# Designing a nanobody against a Spiruromorpha SEA domain-containing protein

Target sequence: MILVPSLFTATTFLAVYRFIINFTDLPYSNELRNPYTKQYIRISRQISNAFKNILASLPGQHNISIIGYRYQQVLGTLVTIEVTSRKAEPKLRKIIEKAIRTGYIGGYAVGFDGFEYYTLKGH

Starting nanobody: QVQLVETGGGLVQPGGSLRLSCTASGFDLSKSSATWYRQAPGKQRELVAVIKRKSSKTNYTDSVRGRFTISRDNTKNMVYLQMNSLKPEDTAVYYCNVSIGGSWGQGTQVTVSS

Predicted complex (target, then binder):
């Protein structure tokens, strides 16, 4: 009888948190529709770096992904940001909400209109 | 700590006008964008209009564009919604909000009926 080692002996959790945030003064442009443009890459890098700084108080490593930009007819630009962590981050929503209440993330004006928060099952 | 009070709703005939007011306390409205929402019975709350914080830049949902005008008076810490050419479809509870603060107020009922 040949025993195959079980992959269940190592448990890895990835928690994914999705935020949708209105960047009130970020103009929506055709360049923001295409992730390969210089503008998309530059703005996404700025936003992800700002998120990393906001999350610096949380122990552990967090991956920040800018999923995309969407136009909302009243609000303008909505940005979808995902935070990936190896463990549950129950304080994450409150930390991001506190940042929004300052009015800025990374020099970009932000607000709560259109704000959404989701916990996604792991990938 | 931020309190928002909406006033100015009422019953009006189609084609009529109303002016809604929103008074903020515990917050300086000049520091934030202000937004009007509405919620009709059995529907989700929807965005109606926004006025940006420093500029007078405004925007509207398509169904009210050209009929509604959002404005503010920072000296009175108030935001307004002038509603003209009202339709039965505008019947809803109207709420204001501030983009960086905000708990919801009680809203003000607008009823457009013949």
């Amino acid at each position: 009888m040949i025993l195959v080692p079980s992959l269940f002996t190592a448990t890895t959790f990835l928690a994914v948190y999705r935020f949708i945030i209105n960047f009130t003064d970020l103009p929506y442009s055709n360049e923001l529709r295409n992730p390969y443009t210089k503008q998309y890459i530059r703005i996404s890098r700025q936003i992800s770096n700002a998120f990393k700084n906001i999350l610096a108080s949380l122990p552990g490593q967090h991956n920040i992904s800018i999923i995309g930009y969407r136009y909302q007819q009243v609000l303008g630009t909505l940005v979808t940001i995902e935070v990936t962590s190896r463990k549950a981050e129950p304080k994450l929503r409150k930390i991001i909400e506190k940042a929004i209440r300052t009015g800025y993330i990374g020099g970009y004006a932000v607000g709560f209109d259109g704000f959404e928060y989701y916990t996604l099952k792991g990938h | 700590q931020v309190q928002l009070v909406e006033t100015g709703g009422g019953l009006v005939q189609p084609g009529g006008s109303l002016r809604l007011s929103c008074t903020a306390s515990g917050f300086d409205l000049s520091k934030s964008s202000a937004t009007w929402y509405r919620q009709a019975p059995g529907k989700q709350r929807e965005l109606v209009a926004v006025i940006k914080r420093k500029s007078s830049k405004t925007n509207y949902t398509d169904s009210v564009r050209g009929r509604f005008t959002i404005s503010r008076d920072n000296t009175k810490n108030m935001v307004y919604l002038q509603m003209n050419s009202l339709k039965p479809e505008d019947t809803a509870v109207y709420y204001c909000n501030v983009s960086i603060g905000g708990s919801w107020g009680q809203g003000t009922q607008v009823t457009v009926s013949s």

The site consists mostly of target loops around Thr24, Gln73, Val74, Tyr104, Phe112 and Asp113, with target Leu75 on a strand and target Arg101 on a helix. Every structure and binding outcome here is computed, not measured.

Numbering runs sequentially along each chain, without an antibody scheme. Residues belong to the binder unless marked as the target's. Each variant is made from, and compared with, the parent sequence, meaning the best design so far.

## 1. Positions 52, 59 and 99

What consequence do Lys52 to Gln, Asn59 to Glu and Ser99 to Asn have for binding?

Prediction: Binding becomes far weaker. In the parent, Lys52 and Asn59 of CDR2 hydrogen-bond to the backbone of target Thr24 and Gln73 respectively, while Ser99 of CDR3 pairs backbones with target Phe112. The variant cannot be placed reliably, so the cause is unresolved.

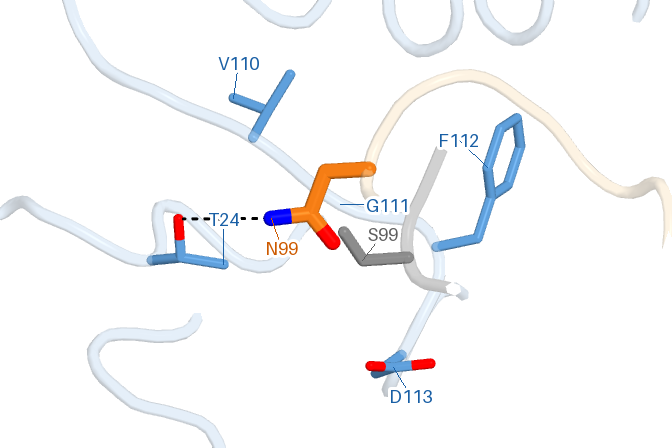
Ser99 to Asn, with the old side chain gray, the new one orange, and target residues including Phe112 and Asp113 blue. Each close-up shows one of several predicted models, with close polar atoms joined by dashes; the text follows the consensus of the predictions, so the two can differ.

## 2. Positions 53 and 59

Do Arg53 to Leu and Asn59 to Lys damage binding?

Prediction: They do; binding suffers severely, and no dependable complex emerges. Leucine cannot reproduce Arg53's hydrogen bond to target Tyr104, and lysine may sit poorly against hydrophobic target Val74. Either could be responsible.

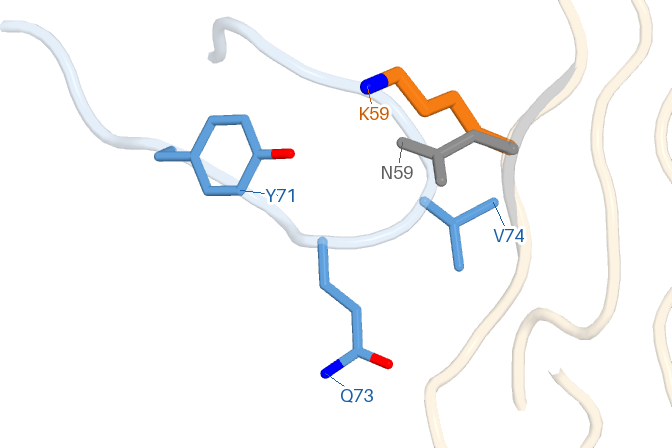
Asn59 to Lys, overlaid on the parent's pose beside target Tyr71, Gln73 and Val74.

## 3. Positions 32, 56 and 101

Is it true, as my colleague thinks, that Ser32 to Leu, Ser56 to Asn and Gly101 to Ser weaken binding?

Prediction: No, binding is comparable. Positions 32 (CDR1) and 56 (CDR2) make no lasting contact before or after, and position 101 (CDR3) still only grazes target Phe112. The parent sequence stays.

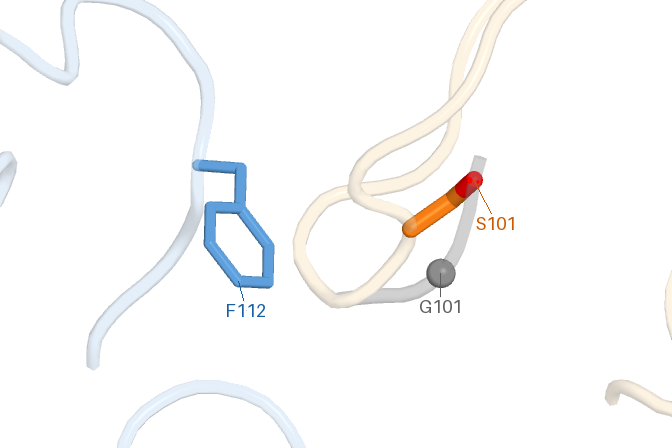
Gly101 to Ser beside target Phe112.

## 4. Positions 59 and 101

Could you tell me whether Asn59 to Ser and Gly101 to Met are likely to hurt the interaction?

Prediction: No, it probably stays about the same. Ser59 still rests against target Val74, although it and Thr61 lose hydrogen bonds to target Gln73. New bonds from Asn97 and Ser99 to target Asp113 may compensate. Met101 merely brushes target Arg101 and Phe112. Neither swap is kept.

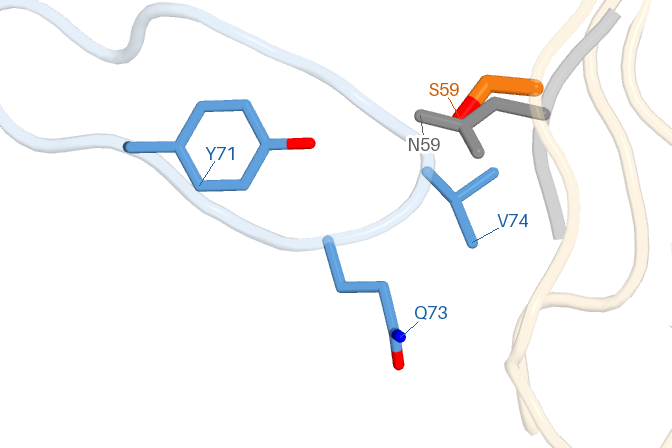
Asn59 to Ser beside target Tyr71, Gln73 and Val74.

## 5. Positions 35, 100 and 101

Is combining Thr35 to Trp, Ile100 to Gln and Gly101 to Gln an improvement or a regression?

Prediction: A large regression, with no trustworthy binding arrangement. Thr35 of CDR1 normally touches and hydrogen-bonds to target Asp113, while Ile100 lies against target Arg101. Tryptophan may crowd the first contact, and polar glutamine may weaken the second.

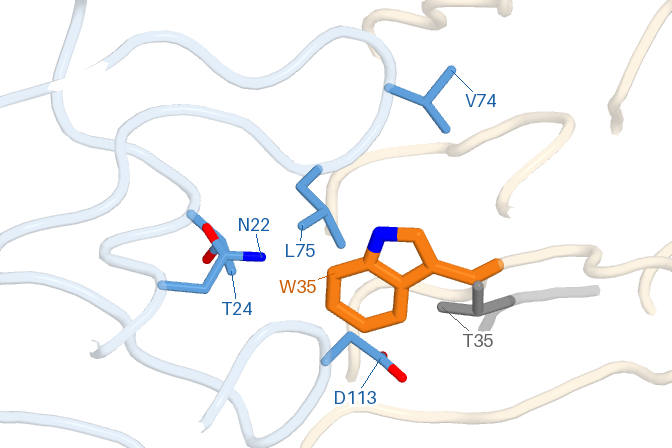
Thr35 to Trp near target Thr24, Leu75 and Asp113.

## 6. Position 100

What consequence does Ile100 to Trp alone have for binding?

Prediction: Binding becomes far weaker, and the nanobody's placement turns uncertain. The compact isoleucine probably fits against target Arg101 in a way a broad indole ring cannot. Being hydrophobic is apparently not enough here.

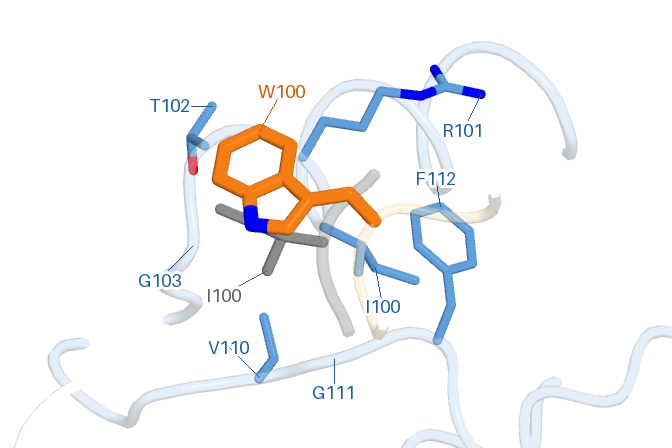
Binder Ile100 to Trp near target Arg101, Val110 and Phe112.

## 7. Positions 52, 99 and 101

Do Lys52 to Arg, Ser99 to Thr and Gly101 to Val damage binding?

Prediction: They do; binding suffers despite added contacts. Arg52 bonds to the backbone of target Leu75 as well as Thr24, Thr99 meets target Gly111, and Thr99 and Asn97 gain hydrogen bonds to target Asp113. Val101 stays peripheral. Asn59 loses its packing against target Val74, but the contacts do not clearly explain the decline.

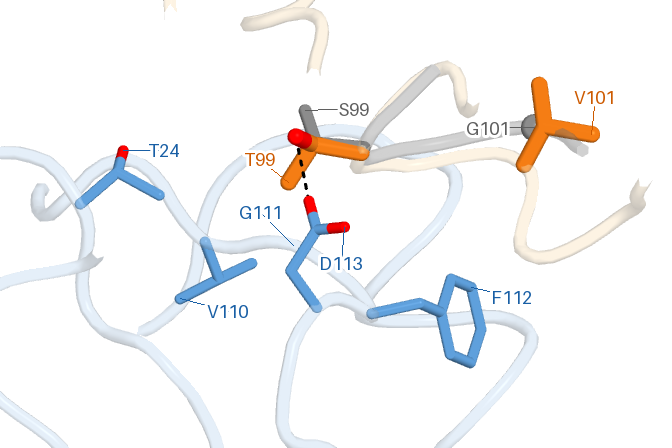
Ser99 to Thr and Gly101 to Val near target Gly111, Phe112 and Asp113.

## 8. Positions 59 and 99

My colleague expects poorer binding from Asn59 to Leu with Ser99 to Arg; do you agree?

Prediction: Yes, far poorer, with no convincing complex. Leucine lacks the amide that bonds to the backbone of target Gln73. Arginine could complement the charge of target Asp113, but its bulk may disrupt the neighbouring backbone pairing.

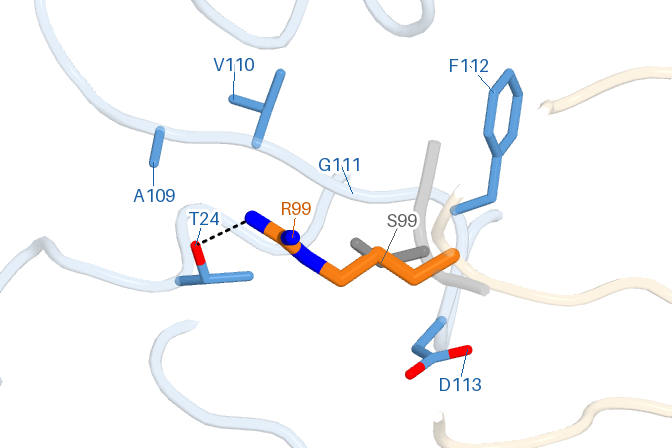
Ser99 to Arg near target Gly111, Phe112 and Asp113.

## 9. Positions 99 and 101

Are Ser99 to Glu and Gly101 to Leu likely to hurt the interaction?

Prediction: Yes, they likely hurt it. Glu99 keeps the backbone pairing and reaches target Gly111, but brings its negative charge close to target Asp113, suggesting repulsion. Arg53 also leaves target Tyr104 for the backbone of target Val110, while Leu101 only skims target Phe112.

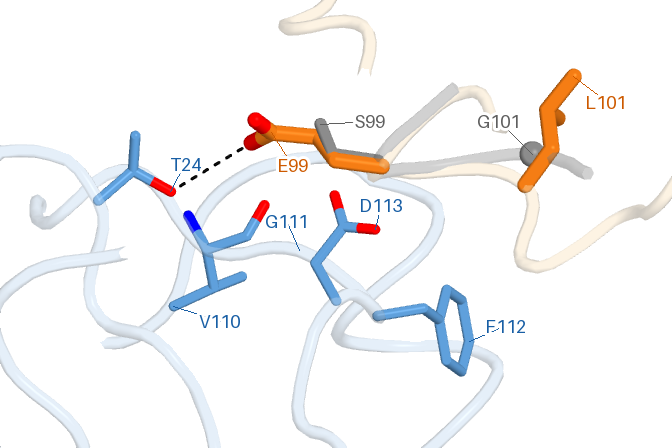
Ser99 to Glu and Gly101 to Leu near target Gly111, Phe112 and Asp113.

## 10. Position 32

In terms of binding, is Ser32 to Val an improvement or a regression?

Prediction: An improvement. Neither side chain steadily touches the target, so contacts offer no explanation. Branched valine might help shape CDR1, but that is conjecture. Val32 joins the parent sequence.

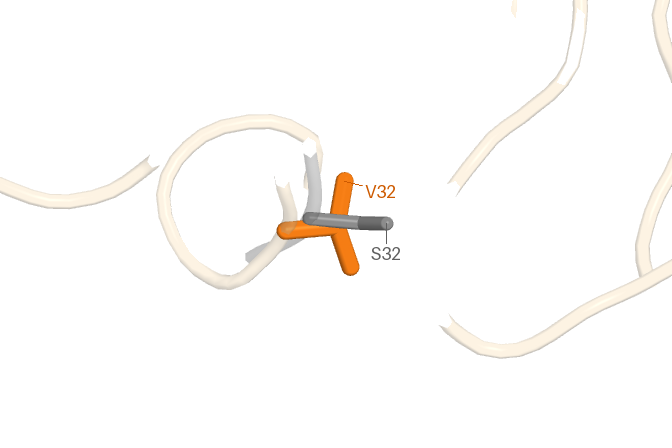
Ser32 to Val, with no target residue close enough to draw.

## 11. Positions 54, 97 and 99

What happens to binding with Lys54 to Glu, Asn97 to Ala and Ser99 to Arg?

Prediction: It becomes far weaker, leaving no reliable structure to inspect. Lys54 lightly touches target Asp25 and Tyr104, so reversing its charge could cause repulsion. Alanine removes an amide near target Asp113, and Arg99 may again crowd the backbone pairing.

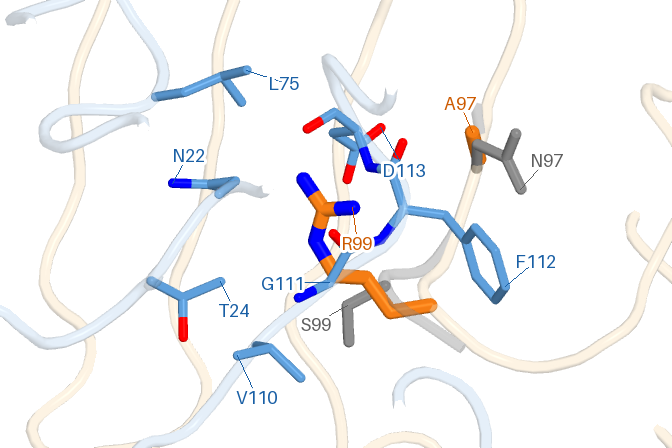
Ser99 to Arg and Asn97 to Ala, overlaid on the parent's pose near target Phe112 and Asp113.

## 12. Positions 28, 101 and 102

Do Asp28 to Thr, Gly101 to Ser and Gly102 to Thr damage binding?

Prediction: They don't; binding improves. Thr102 settles against target Phe112, where glycine made no steady contact, and Arg53 gains a salt bridge to target Asp25. Position 28 remains off the interface and position 101 at its fringe. Covering the aromatic surface plausibly helps, though no swap is isolated. All three carry forward.

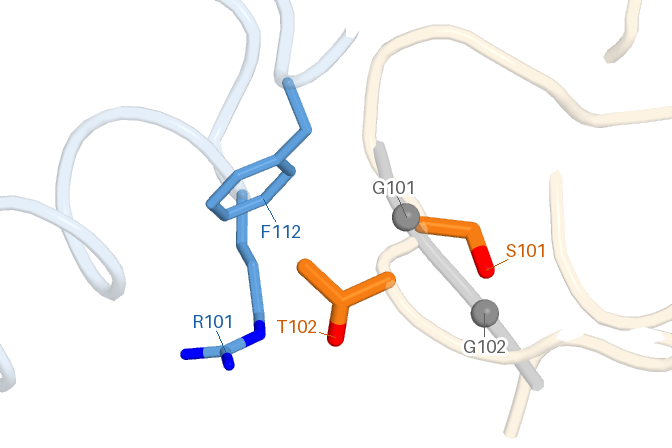
Gly102 to Thr and Gly101 to Ser near target Arg101 and Phe112.

## 13. Position 101

Is my colleague right that Ser101 to Lys weakens binding?

Prediction: Yes, binding is weaker. Both residues just graze target Phe112, so the contacts leave this unexplained. Since long, neutral methionine is tolerated in variant 4, positive charge near target Arg101 is one possible cause.

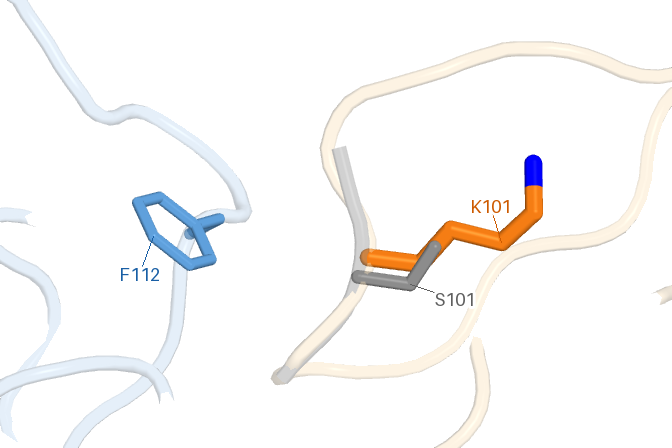
Ser101 to Lys beside target Phe112.

## 14. Positions 33 and 99

Could you say whether Ser33 to Thr and Ser99 to Asp would hurt the interaction?

Prediction: Yes, they likely do. Position 33 remains in marginal contact with target Thr24. Asp99 retains the backbone pairing and touches target Gly111, but an acid may be unwelcome near target Asp113. Arg53 also exchanges target Asp25 and Tyr104 for backbone bonds to target Gly103 and Val110.

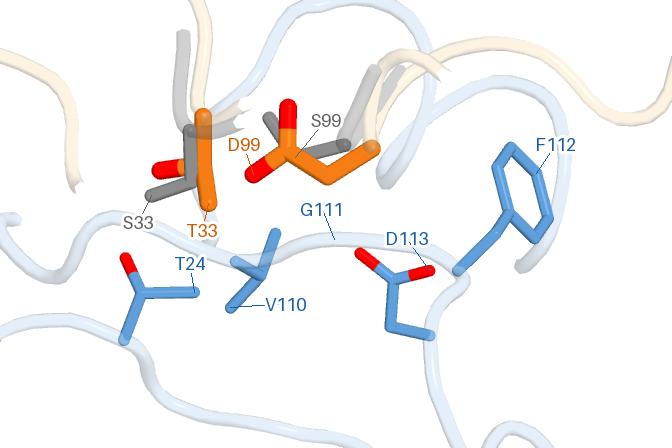
Ser99 to Asp and Ser33 to Thr near target Thr24, Gly111 and Asp113.

## 15. Positions 50 and 59

Is Val50 to Phe with Asn59 to His an improvement or a regression?

Prediction: A large regression, without a credible bound arrangement. Both original residues press against target Val74, and Asn59 also hydrogen-bonds to target Tyr71 and Gln73. Two rings may overfill this patch.

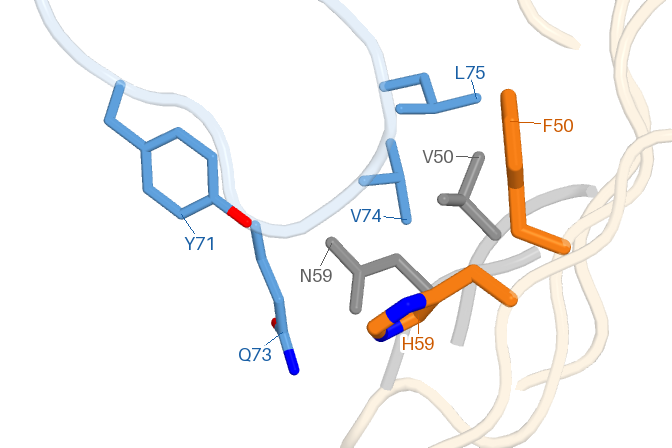
Asn59 to His and Val50 to Phe near target Tyr71, Gln73 and Val74.

## 16. Positions 33 and 56

What consequence do Ser33 to Asp and Ser56 to Asn have for binding?

Prediction: Binding becomes stronger. Asp33 turns a glancing contact with target Thr24 into packing and a hydrogen bond, as suits a carboxylate, while Asn56 stays clear. That points to Asp33 without proving it. Arg53 shifts as in variant 14, so leaving target Asp25 and Tyr104 need not be costly. Both swaps are kept.

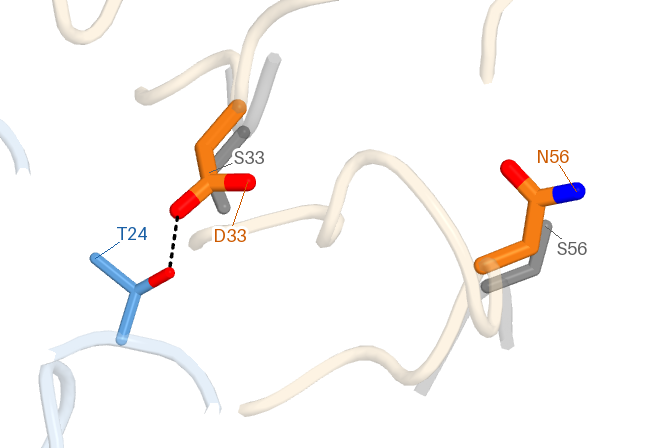
Ser33 to Asp and Ser56 to Asn, shown with target Thr24.

## 17. Positions 33, 53 and 102

Do Asp33 to Asn, Arg53 to Pro and Thr102 to Ser damage binding?

Prediction: They do; binding suffers greatly. Asn33 still touches target Thr24 but loses the hydrogen bond. Proline, which cannot donate hydrogen bonds, gives up Arg53's hold on target Gly103, Ala109 and Val110. Bonds from Lys52 to target Leu75, and from Thr61 and Asp62's backbone to target Gln73, also disappear, perhaps through distortion of CDR2. Ser102 still meets target Phe112. The parent sequence stays.

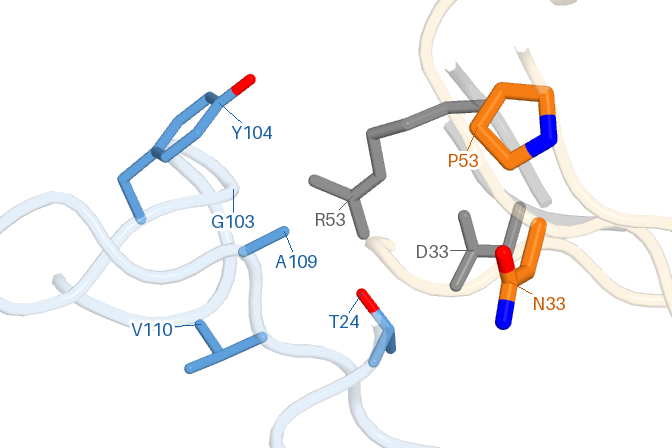
Arg53 to Pro and Asp33 to Asn near target Thr24, Gly103, Ala109 and Val110.

## What this target wants

The best design is variant 16: QVQLVETGGGLVQPGGSLRLSCTASGFTLSKVDATWYRQAPGKQRELVAVIKRKSNKTNYTDSVRGRFTISRDNTKNMVYLQMNSLKPEDTAVYYCNVSISTSWGQGTQVTVSS

It carries Thr28, Val32, Asp33, Asn56, Ser101 and Thr102, and is predicted to bind far better than the start, through a confidently modelled interface.

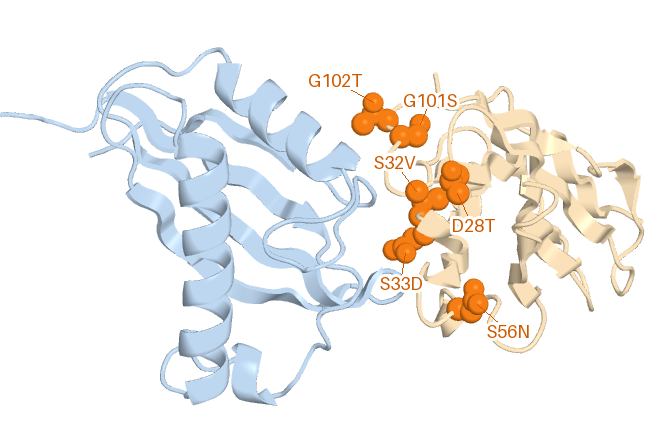
The final complex, with the target pale blue, the binder pale orange and changed side chains as orange spheres.

The predictions favor hydroxyls at Thr35 and Tyr37 for target Asp113, and modestly sized packing partners, Leu47, Val50 and Asn59, around target Val74. Framework Thr61 and Asp62 hold target Gln73, while the long hydrogen-bond donors Lys52 and Arg53 reach the target's backbone. In CDR3, they favor small Ser99 pairing with target Phe112 and aliphatic Ile100 against target Arg101.

Predicted gains accompany an acceptor at 33 for target Thr24 and threonine at 102 for target Phe112, although only Val32 is shown to help alone. The predictions disfavor tryptophan at 100 and lysine at 101. Combined swaps also argue against enlarging Ser99, replacing Arg53 with leucine or proline, and introducing rings at 35, 50 or 59.